User: The target is an AMP-binding enzyme from Streptomyces aidingensis.

Target sequence: MTGRAGLGLSVRPGTLGAVDSYEGAATLVADSIPTEVTAVLRVEPGGPFPCWLGHLLGPDADLYDAYGATELRLELPSGRAGRVVPRQHHEGAGRLDVQGSGPAPF

Starting nanobody: QVQLVESGGGLVQAGGSLRLSCAASGSISSILATGWYRQAPGKQRELVAAITSRGITNYADSVKGRFTLSRDNAKNTVYLQMNSLKPEDTAVYYCNVEATRDYWGQGTQVTVSS

The predicted pose of the binder on its target:
Amino acid sequence: MTGRAGLGLSVRPGTLGAVDSYEGAATLVADSIPTEVTAVLRVEPGGPFPCWLGHLLGPDADLYDAYGATELRLELPSGRAGRVVPRQHHEGAGRLDVQGSGPAPF
Amino acid sequence: QVQLVESGGGLVQAGGSLRLSCAASGSISSILATGWYRQAPGKQRELVAAITSRGITNYADSVKGRFTLSRDNAKNTVYLQMNSLKPEDTAVYYCNVEATRDYWGQGTQVTVSS
């Protein structure tokens, strides 16, 4: 008997009103220059405030420029926005890892 | 305790193919993405391919056109089909699941001989 349950990727229903993750379109604003990205974000417990983090998928050259920007802001289609700090640009893979600063916008 | 188990690695000649698979020993809630990373000796672990919960895939440029990530939701398994393998693909390949925390497998060796 193997305890293997496998890896499924599925959308899980959230509690009404509160969410602990976001996957979808977003606009990354780097020093006022916008780039359309796909954001994959989560809230992670472990402090007096919810921490949020994740990664952004987009054009590699734009993410490279954002990695070097002075200020980064992530705007969601809801109209909410949050500040982010870049952690790592995966050059050649179109992925920028980010850490949220302040409240999660989702 | 959930463990990720990789399989399908091995020794293959350049130009050959391998298929990696990744399965979890239990349930992982709130999965956001699943993917594959690799690490060659003396190098940083790098992203190879990932798929989000909504099905968006992302590949490293170095593997585009040669590697294909897929999932079988009925079997809760993620696969990496690796074609046209090159010696530069030699590395330990790790399965990763992004959820409320990151889960990592112990890795499977892929060695491509010239």

All structures and binding outcomes here are computed rather than measured, with a model scoring each interface.

Numbering sequentially along each chain, what do the nanobody mutations R54T and E98R do together?

Expert: They bring a large predicted loss, with no reliable pose. In CDR2, Arg54 hydrogen-bonds to the target's Glu23. In CDR3, Glu98 hydrogen-bonds to the target's His55 and forms a salt bridge with its Arg95. Reversing that charge plausibly causes repulsion, though either mutation could contribute.

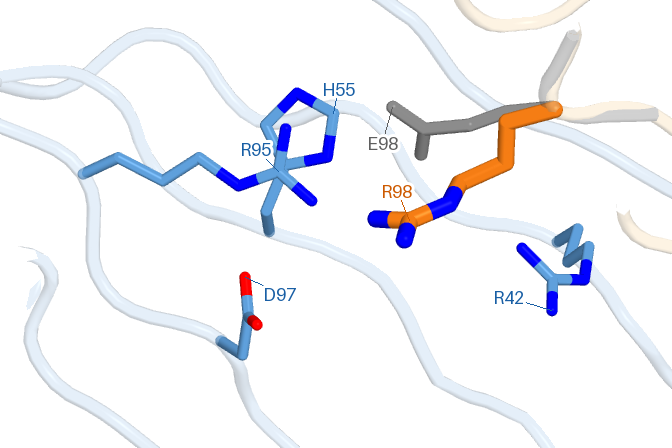
E98R overlaid on the earlier pose near His55 and Arg95, with the old side chain gray, the new one orange and target residues blue. In every panel, a dashed line is a polar contact in that particular model; some don't hold up in repeat predictions, and the text doesn't count them.

User: What about S53F in CDR2?

Expert: Predicted affinity is essentially unchanged. Ser53 hydrogen-bonds to the target's Glu23, which phenylalanine only grazes. The pose shifts, and contacts with the target's Ser21, Arg95 and Arg42 are lost elsewhere, so the serine's bond looks dispensable.

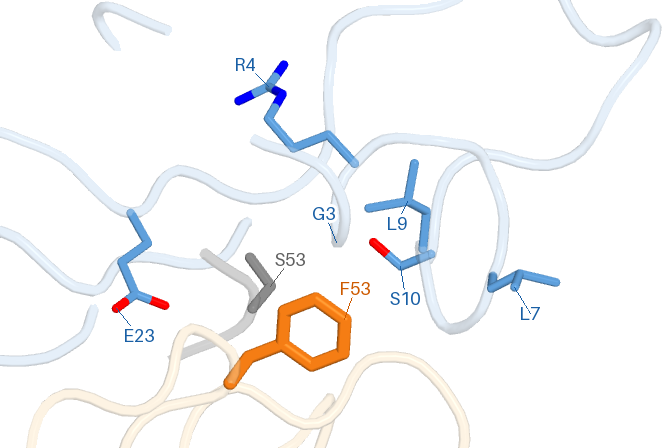
S53F with target residues including Leu9, Ser10 and Glu23.

User: And T52L with A99W?

Expert: This candidate is far inferior by the score and has no dependable pose. Thr52 hydrogen-bonds to the target's Glu23, and Ala99's backbone to its Arg42. Leucine lacks the hydroxyl and tryptophan adds considerable bulk; either could be the problem.

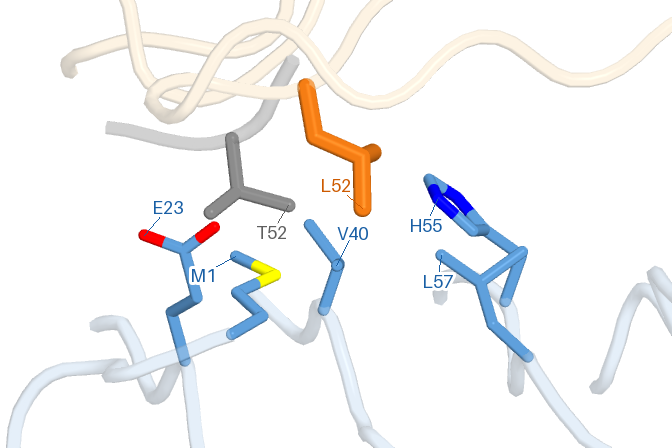
T52L with the target's Glu23, Val40, His55 and Leu57.

User: How does R54G fare alone?

Expert: It is a predicted gain and becomes the current lead. Glycine gives up arginine's side-chain contacts with the target's Glu23 but keeps the backbone hydrogen bond. The pose shifts, shedding contacts with the target's Ser21, Arg95 and Arg42. The contacts don't explain the gain, though glycine may let the loop settle more comfortably.

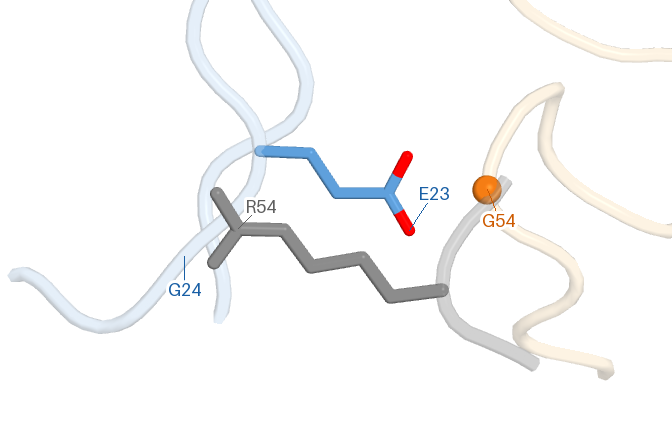
R54G beside the target's Glu23 and Gly24.

User: What happens if that lead takes L32I and E98M?

Expert: Predicted affinity is much lower, and no convincing pose emerges. Leu32, in CDR1, rests against the target's Arg42, and isoleucine is a conservative replacement. Methionine cannot reproduce Glu98's polar bonds to the target's His55 and Arg95, making it the likelier cause.

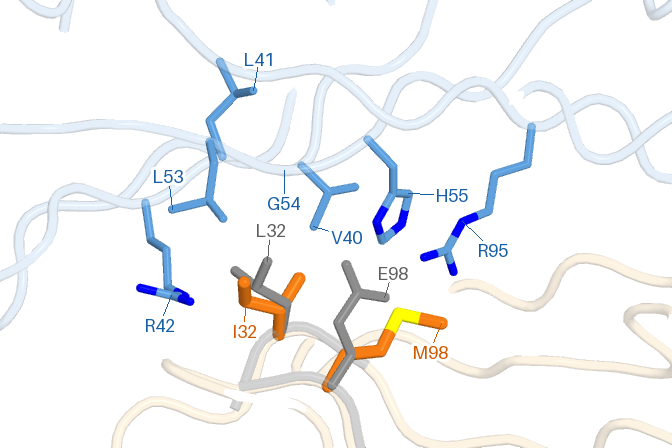
L32I and E98M overlaid on the earlier pose near the target's Arg42, His55 and Arg95.

User: What about Y59D with T100L?

Expert: The result is a large predicted loss, with the binding arrangement unresolved. Tyr59 only brushes the target's Gly92 and Ala93, and Thr100 its Arg42 and Glu44. Such faint contacts don't account for the drop.

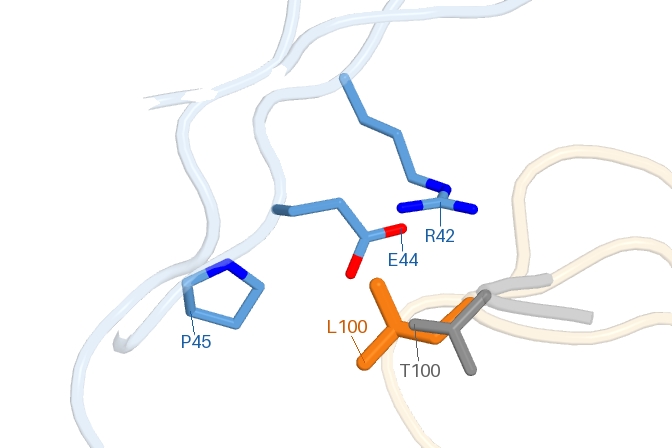
T100L overlaid on the earlier pose near the target's Arg42, Glu44 and Pro45.

User: And S53R?

Expert: It is inferior by the score. In the current lead, Ser53 makes only glancing contact with the target's Glu23. Arginine might seem a natural partner for that acid, but it hydrogen-bonds to the target's Ser21 instead. Why the exchange costs anything is unclear.

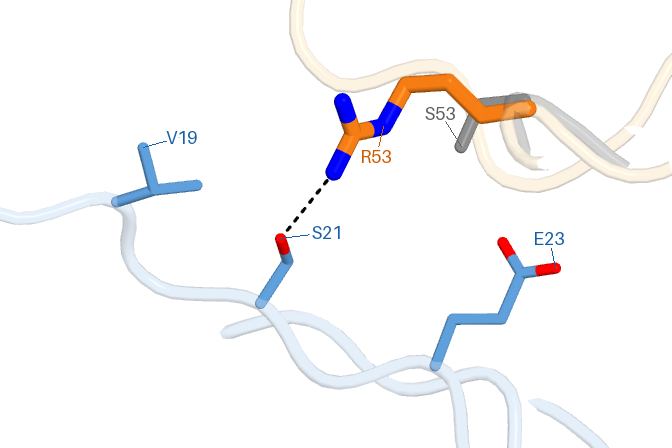
S53R with the target's Val19, Ser21 and Glu23.

User: How about I56H and A99V?

Expert: Predicted affinity is far lower, without a trustworthy pose. Ile56 lies against the target's Glu23, and histidine makes that position more polar. Branched valine could strain the loop where Ala99's backbone bonds to the target's Arg42. The two effects can't be separated.

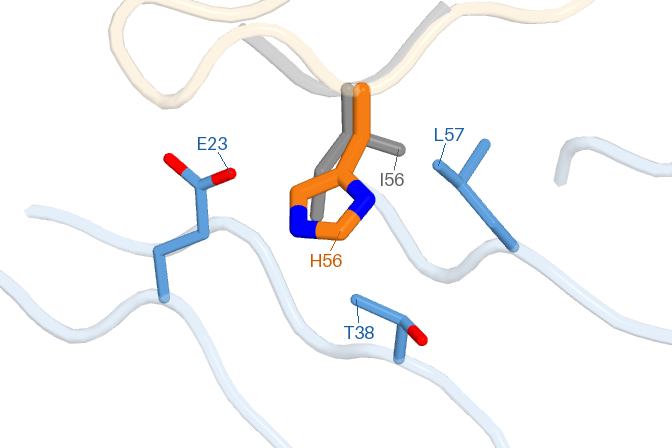
I56H overlaid on the earlier pose near the target's Glu23, Thr38 and Leu57.

User: What do L32F and N58L do?

Expert: They leave the score about level. Phe32 leans on the target's Arg42 as leucine does. Leu58 keeps contact with the target's Leu57, but replaces asparagine's hydrogen bond to the target's Ala93 backbone with packing. The target's Arg42 gains a salt bridge with the binder's Glu98 and loses its bond to Ala99, so the changes may cancel.

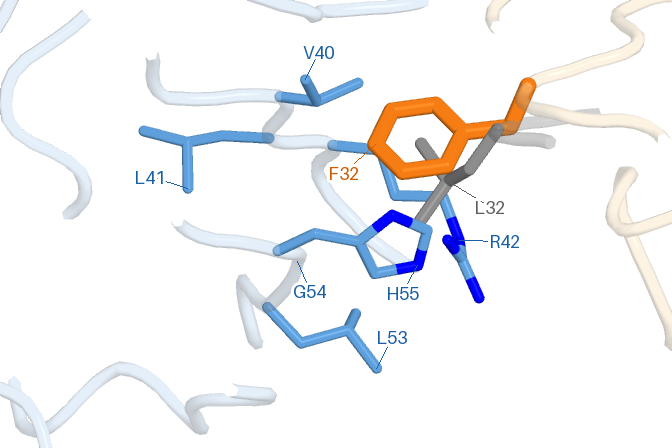
L32F among target residues including Val40, Arg42 and Leu53.

User: And G55R in CDR2?

Expert: A large predicted loss follows, and the pose becomes uncertain. Gly55 scarcely contacts the target's Glu23, so little direct interaction is at stake. The loop may need a backbone shape that glycine adopts more easily.

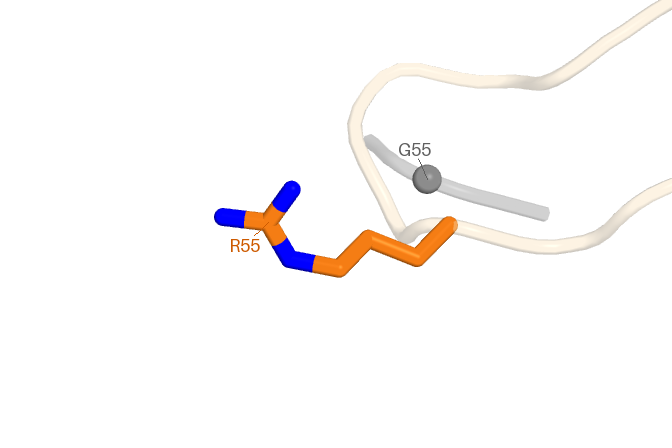
G55R, with no target residue close enough to be drawn.

User: What about L32T with E98R?

Expert: The pair is far inferior by the score, with no settled pose. Threonine offers less nonpolar surface than Leu32 to the target's Arg42, while Arg98 puts a positive charge by the target's Arg95. Every candidate so far that replaces Glu98 drops sharply, although always with a second mutation.

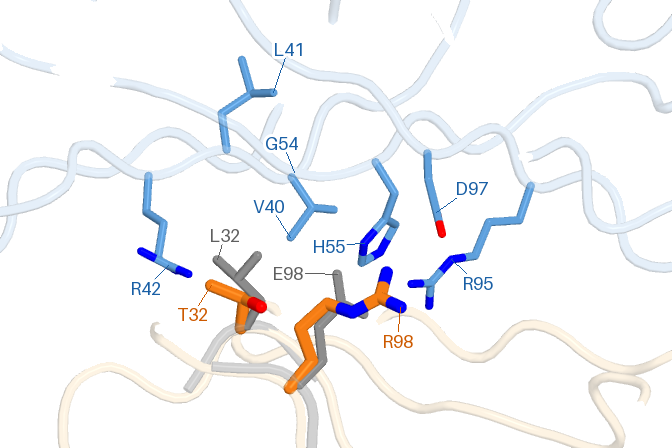
E98R and L32T overlaid on the earlier pose near the target's Arg42, His55 and Arg95.

User: How does Y59I do alone?

Expert: Predicted affinity is much lower, and the model finds no reliable placement. Tyr59's light touch on the target's Gly92 and Ala93 doesn't explain this. Its ring may support the nanobody's own structure, which would also fit the loss in the Y59D candidate.

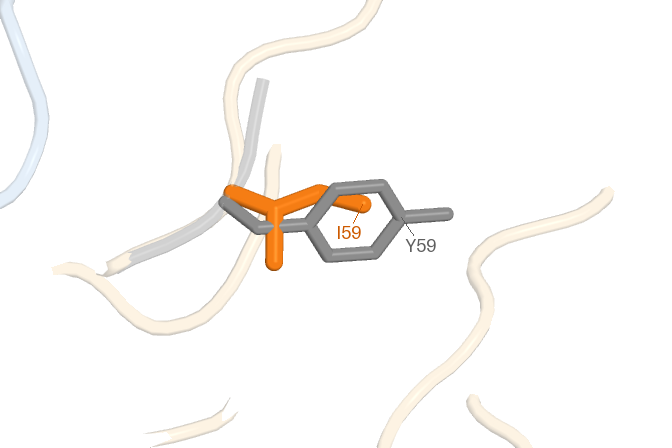
Y59I overlaid on the earlier pose, with no target residue close enough to be drawn.

User: And A50T together with S53R?

Expert: This candidate is superior by the score, so both mutations join R54G in the current lead. Ala50, in CDR2, has no consistent target contact, whereas threonine grazes the target's Arg95. Arg53 brushes the target's Gly8 and Ser10 as well as Glu23, which serine also skims. The pose shifts, and the binder's Leu47 leaves the target's His90. Since S53R alone is a predicted loss, Thr50 makes the difference in this pairing, perhaps by repositioning the binder.

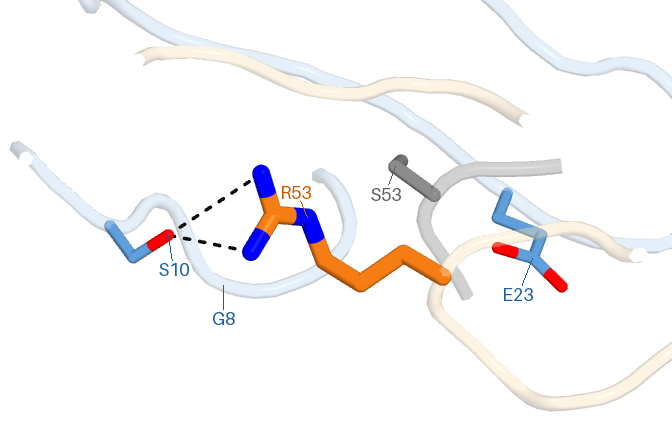
S53R with the target's Gly8, Ser10 and Glu23.

User: What about S27N and S30H in CDR1?

Expert: There is no clear predicted change. Position 27 has no lasting target contact either way, and His30 loses serine's faint touch on the target's Arg42. As the pose shifts, the binder's Leu32 trades the target's Val40 for Ser21, apparently an even exchange.

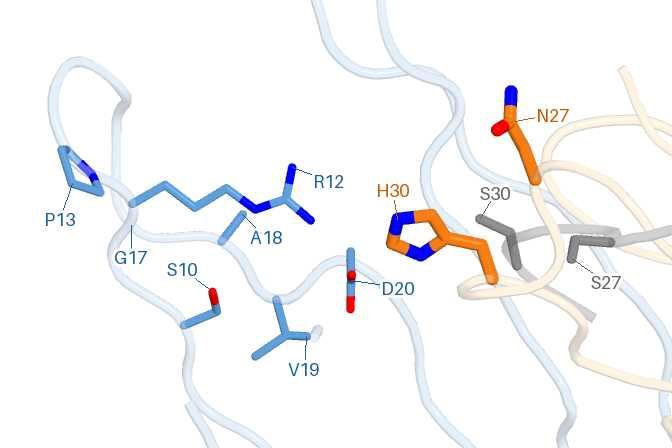
S30H and S27N with target residues including Arg12, Val19 and Asp20.

User: And S27I with S29T?

Expert: Predicted affinity stays about the same. The pose moves, but neither CDR1 position engages the target consistently before or after, which probably explains the tolerance.

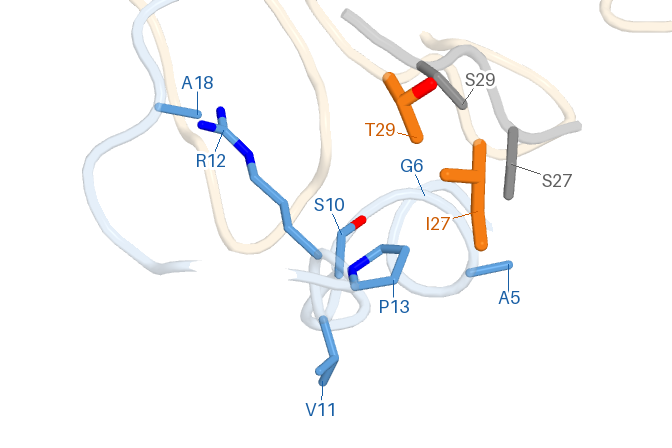
S29T and S27I with target residues including Ser10, Val11 and Arg12.

User: How do A99V and T100N fare?

Expert: They produce a large predicted loss. Both CDR3 positions keep their backbone hydrogen bonds to the target's Arg42, and only the binder's Leu32 contact with the target's Val40 disappears. That hardly explains so steep a fall, though every candidate enlarging Ala99 has one.

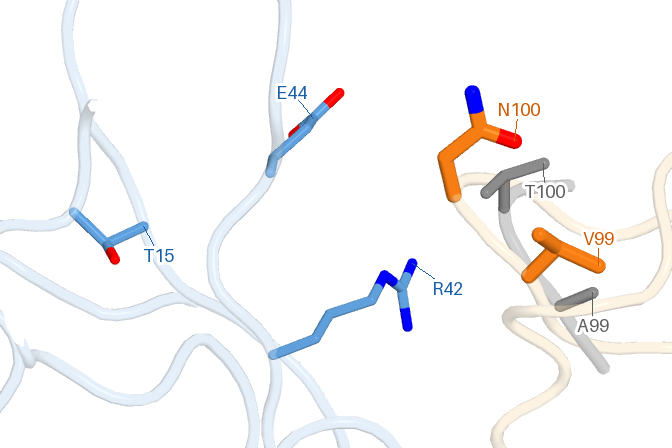
T100N and A99V with the target's Thr15, Arg42 and Glu44.

User: What about I56L with T100Y?

Expert: The candidate roughly ties with the current lead by the score. Position 56 moves its packing from the target's Glu23 to Thr38 and Leu57. Tyr100 keeps threonine's backbone bond to the target's Arg42 and adds contact with its Pro45. The larger side chain fits, but the pair brings no net benefit.

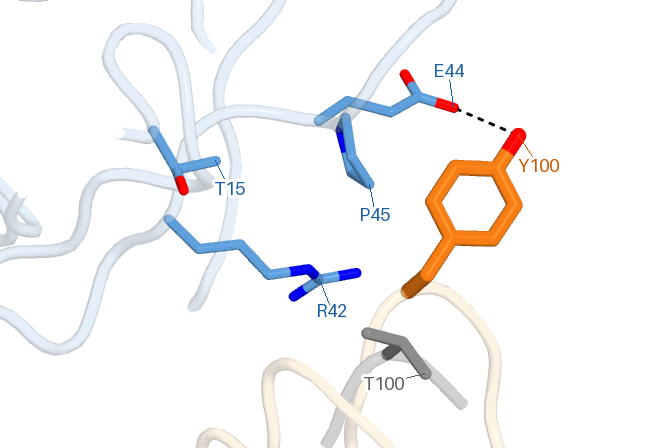
T100Y with the target's Arg42, Glu44 and Pro45.

User: And L32Y with N58D?

Expert: Predicted affinity is far lower, with no credible pose. Leu32 sits against the target's Val40, Leu41 and Arg42, while Asn58 contacts the target's Leu57 and hydrogen-bonds to its Ala93 backbone. Phe32 and Leu58 are tolerated together in an earlier lead, so tyrosine's hydroxyl or aspartate's charge may be the difficulty.

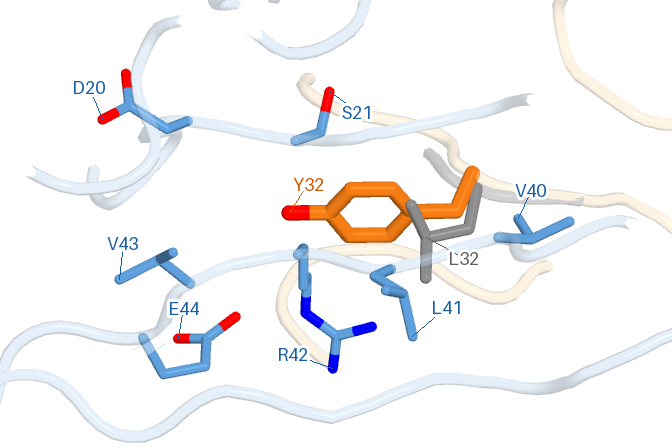
L32Y overlaid on the earlier pose near the target's Val40, Leu41 and Arg42.

User: What do L32I and T52S do?

Expert: They give a predicted gain, and both enter the current lead. Ile32 keeps contact with the target's Arg42 but moves from its Val40 and Leu41 to Leu53 and Gly54. Ser52 retains threonine's hydrogen bond to the target's Glu23 and its contact with Val40, though it no longer packs against Glu23.

In the shifted pose, the binder's Arg53 gains a backbone bond to the target's Glu23, and Ile56 meets the target's Thr38. Against that, Arg53 approaches the like-charged target Arg42, and Ala99 loses its bond to that residue. The overall fit may be better, but neither mutation can be credited alone.

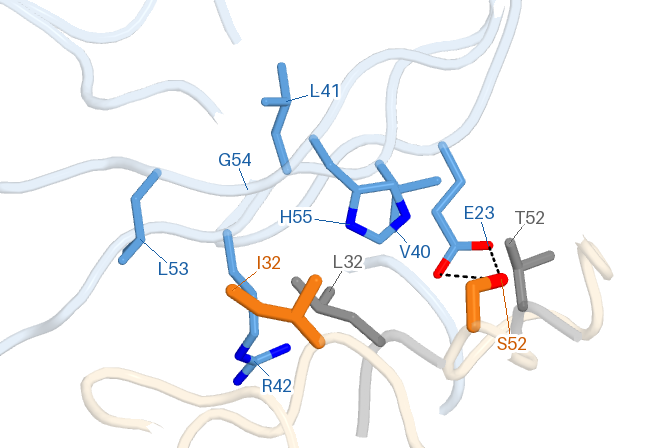
L32I and T52S with target residues including Glu23, Val40, Arg42 and Leu53.

User: Which design is best overall?

Expert: That one, carrying L32I, A50T, T52S, S53R and R54G. It is far superior to the start by the score, and its interface is predicted with confidence.

Final nanobody: QVQLVESGGGLVQAGGSLRLSCAASGSISSIIATGWYRQAPGKQRELVATISRGGITNYADSVKGRFTLSRDNAKNTVYLQMNSLKPEDTAVYYCNVEATRDYWGQGTQVTVSS

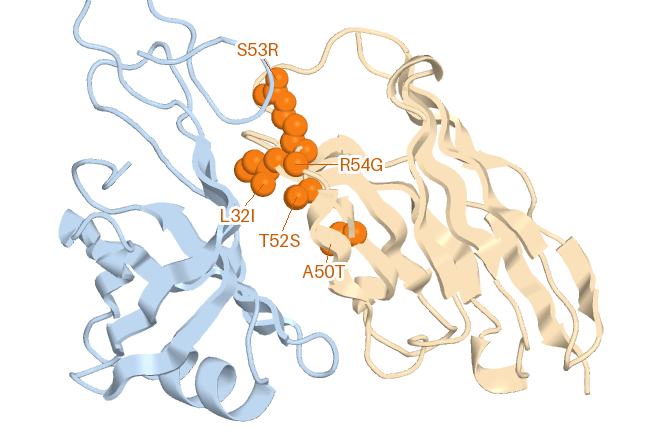
The final complex, with the target pale blue, the binder pale orange and side chains that differ from the start as orange spheres.

User: What does this target want from a binder?

Expert: The predictions favor a compact CDR2 around the target's Glu23, with a small hydroxyl side chain at binder position 52 and backbone hydrogen bonds from 53 and 54. Glycine suits both 54 and 55, and Arg53 is favorable only in designs that also have Thr50.

They also favor an acid at binder position 98, facing the target's His55 and Arg95, and a nonpolar side chain at 32, against its Arg42, Leu53 and Gly54. The binder's Ile56 packs against the target's Thr38, and an uncharged residue at 58 meets the target's Leu57 and Ala93. From the framework, Leu47 rests on the target's Ala93 and Arg95, and Asp61 bonds backbone to backbone with its Gly92.

On the binder, avoid arginine at 55 and replacing Tyr59, however slight their contacts look. Removing Glu98's charge, enlarging Ala99 and losing the hydroxyl at 52 also look unfavorable, though that evidence comes only from paired mutations. Positions 27, 29 and 30 tolerate the changes tried, with no predicted gain.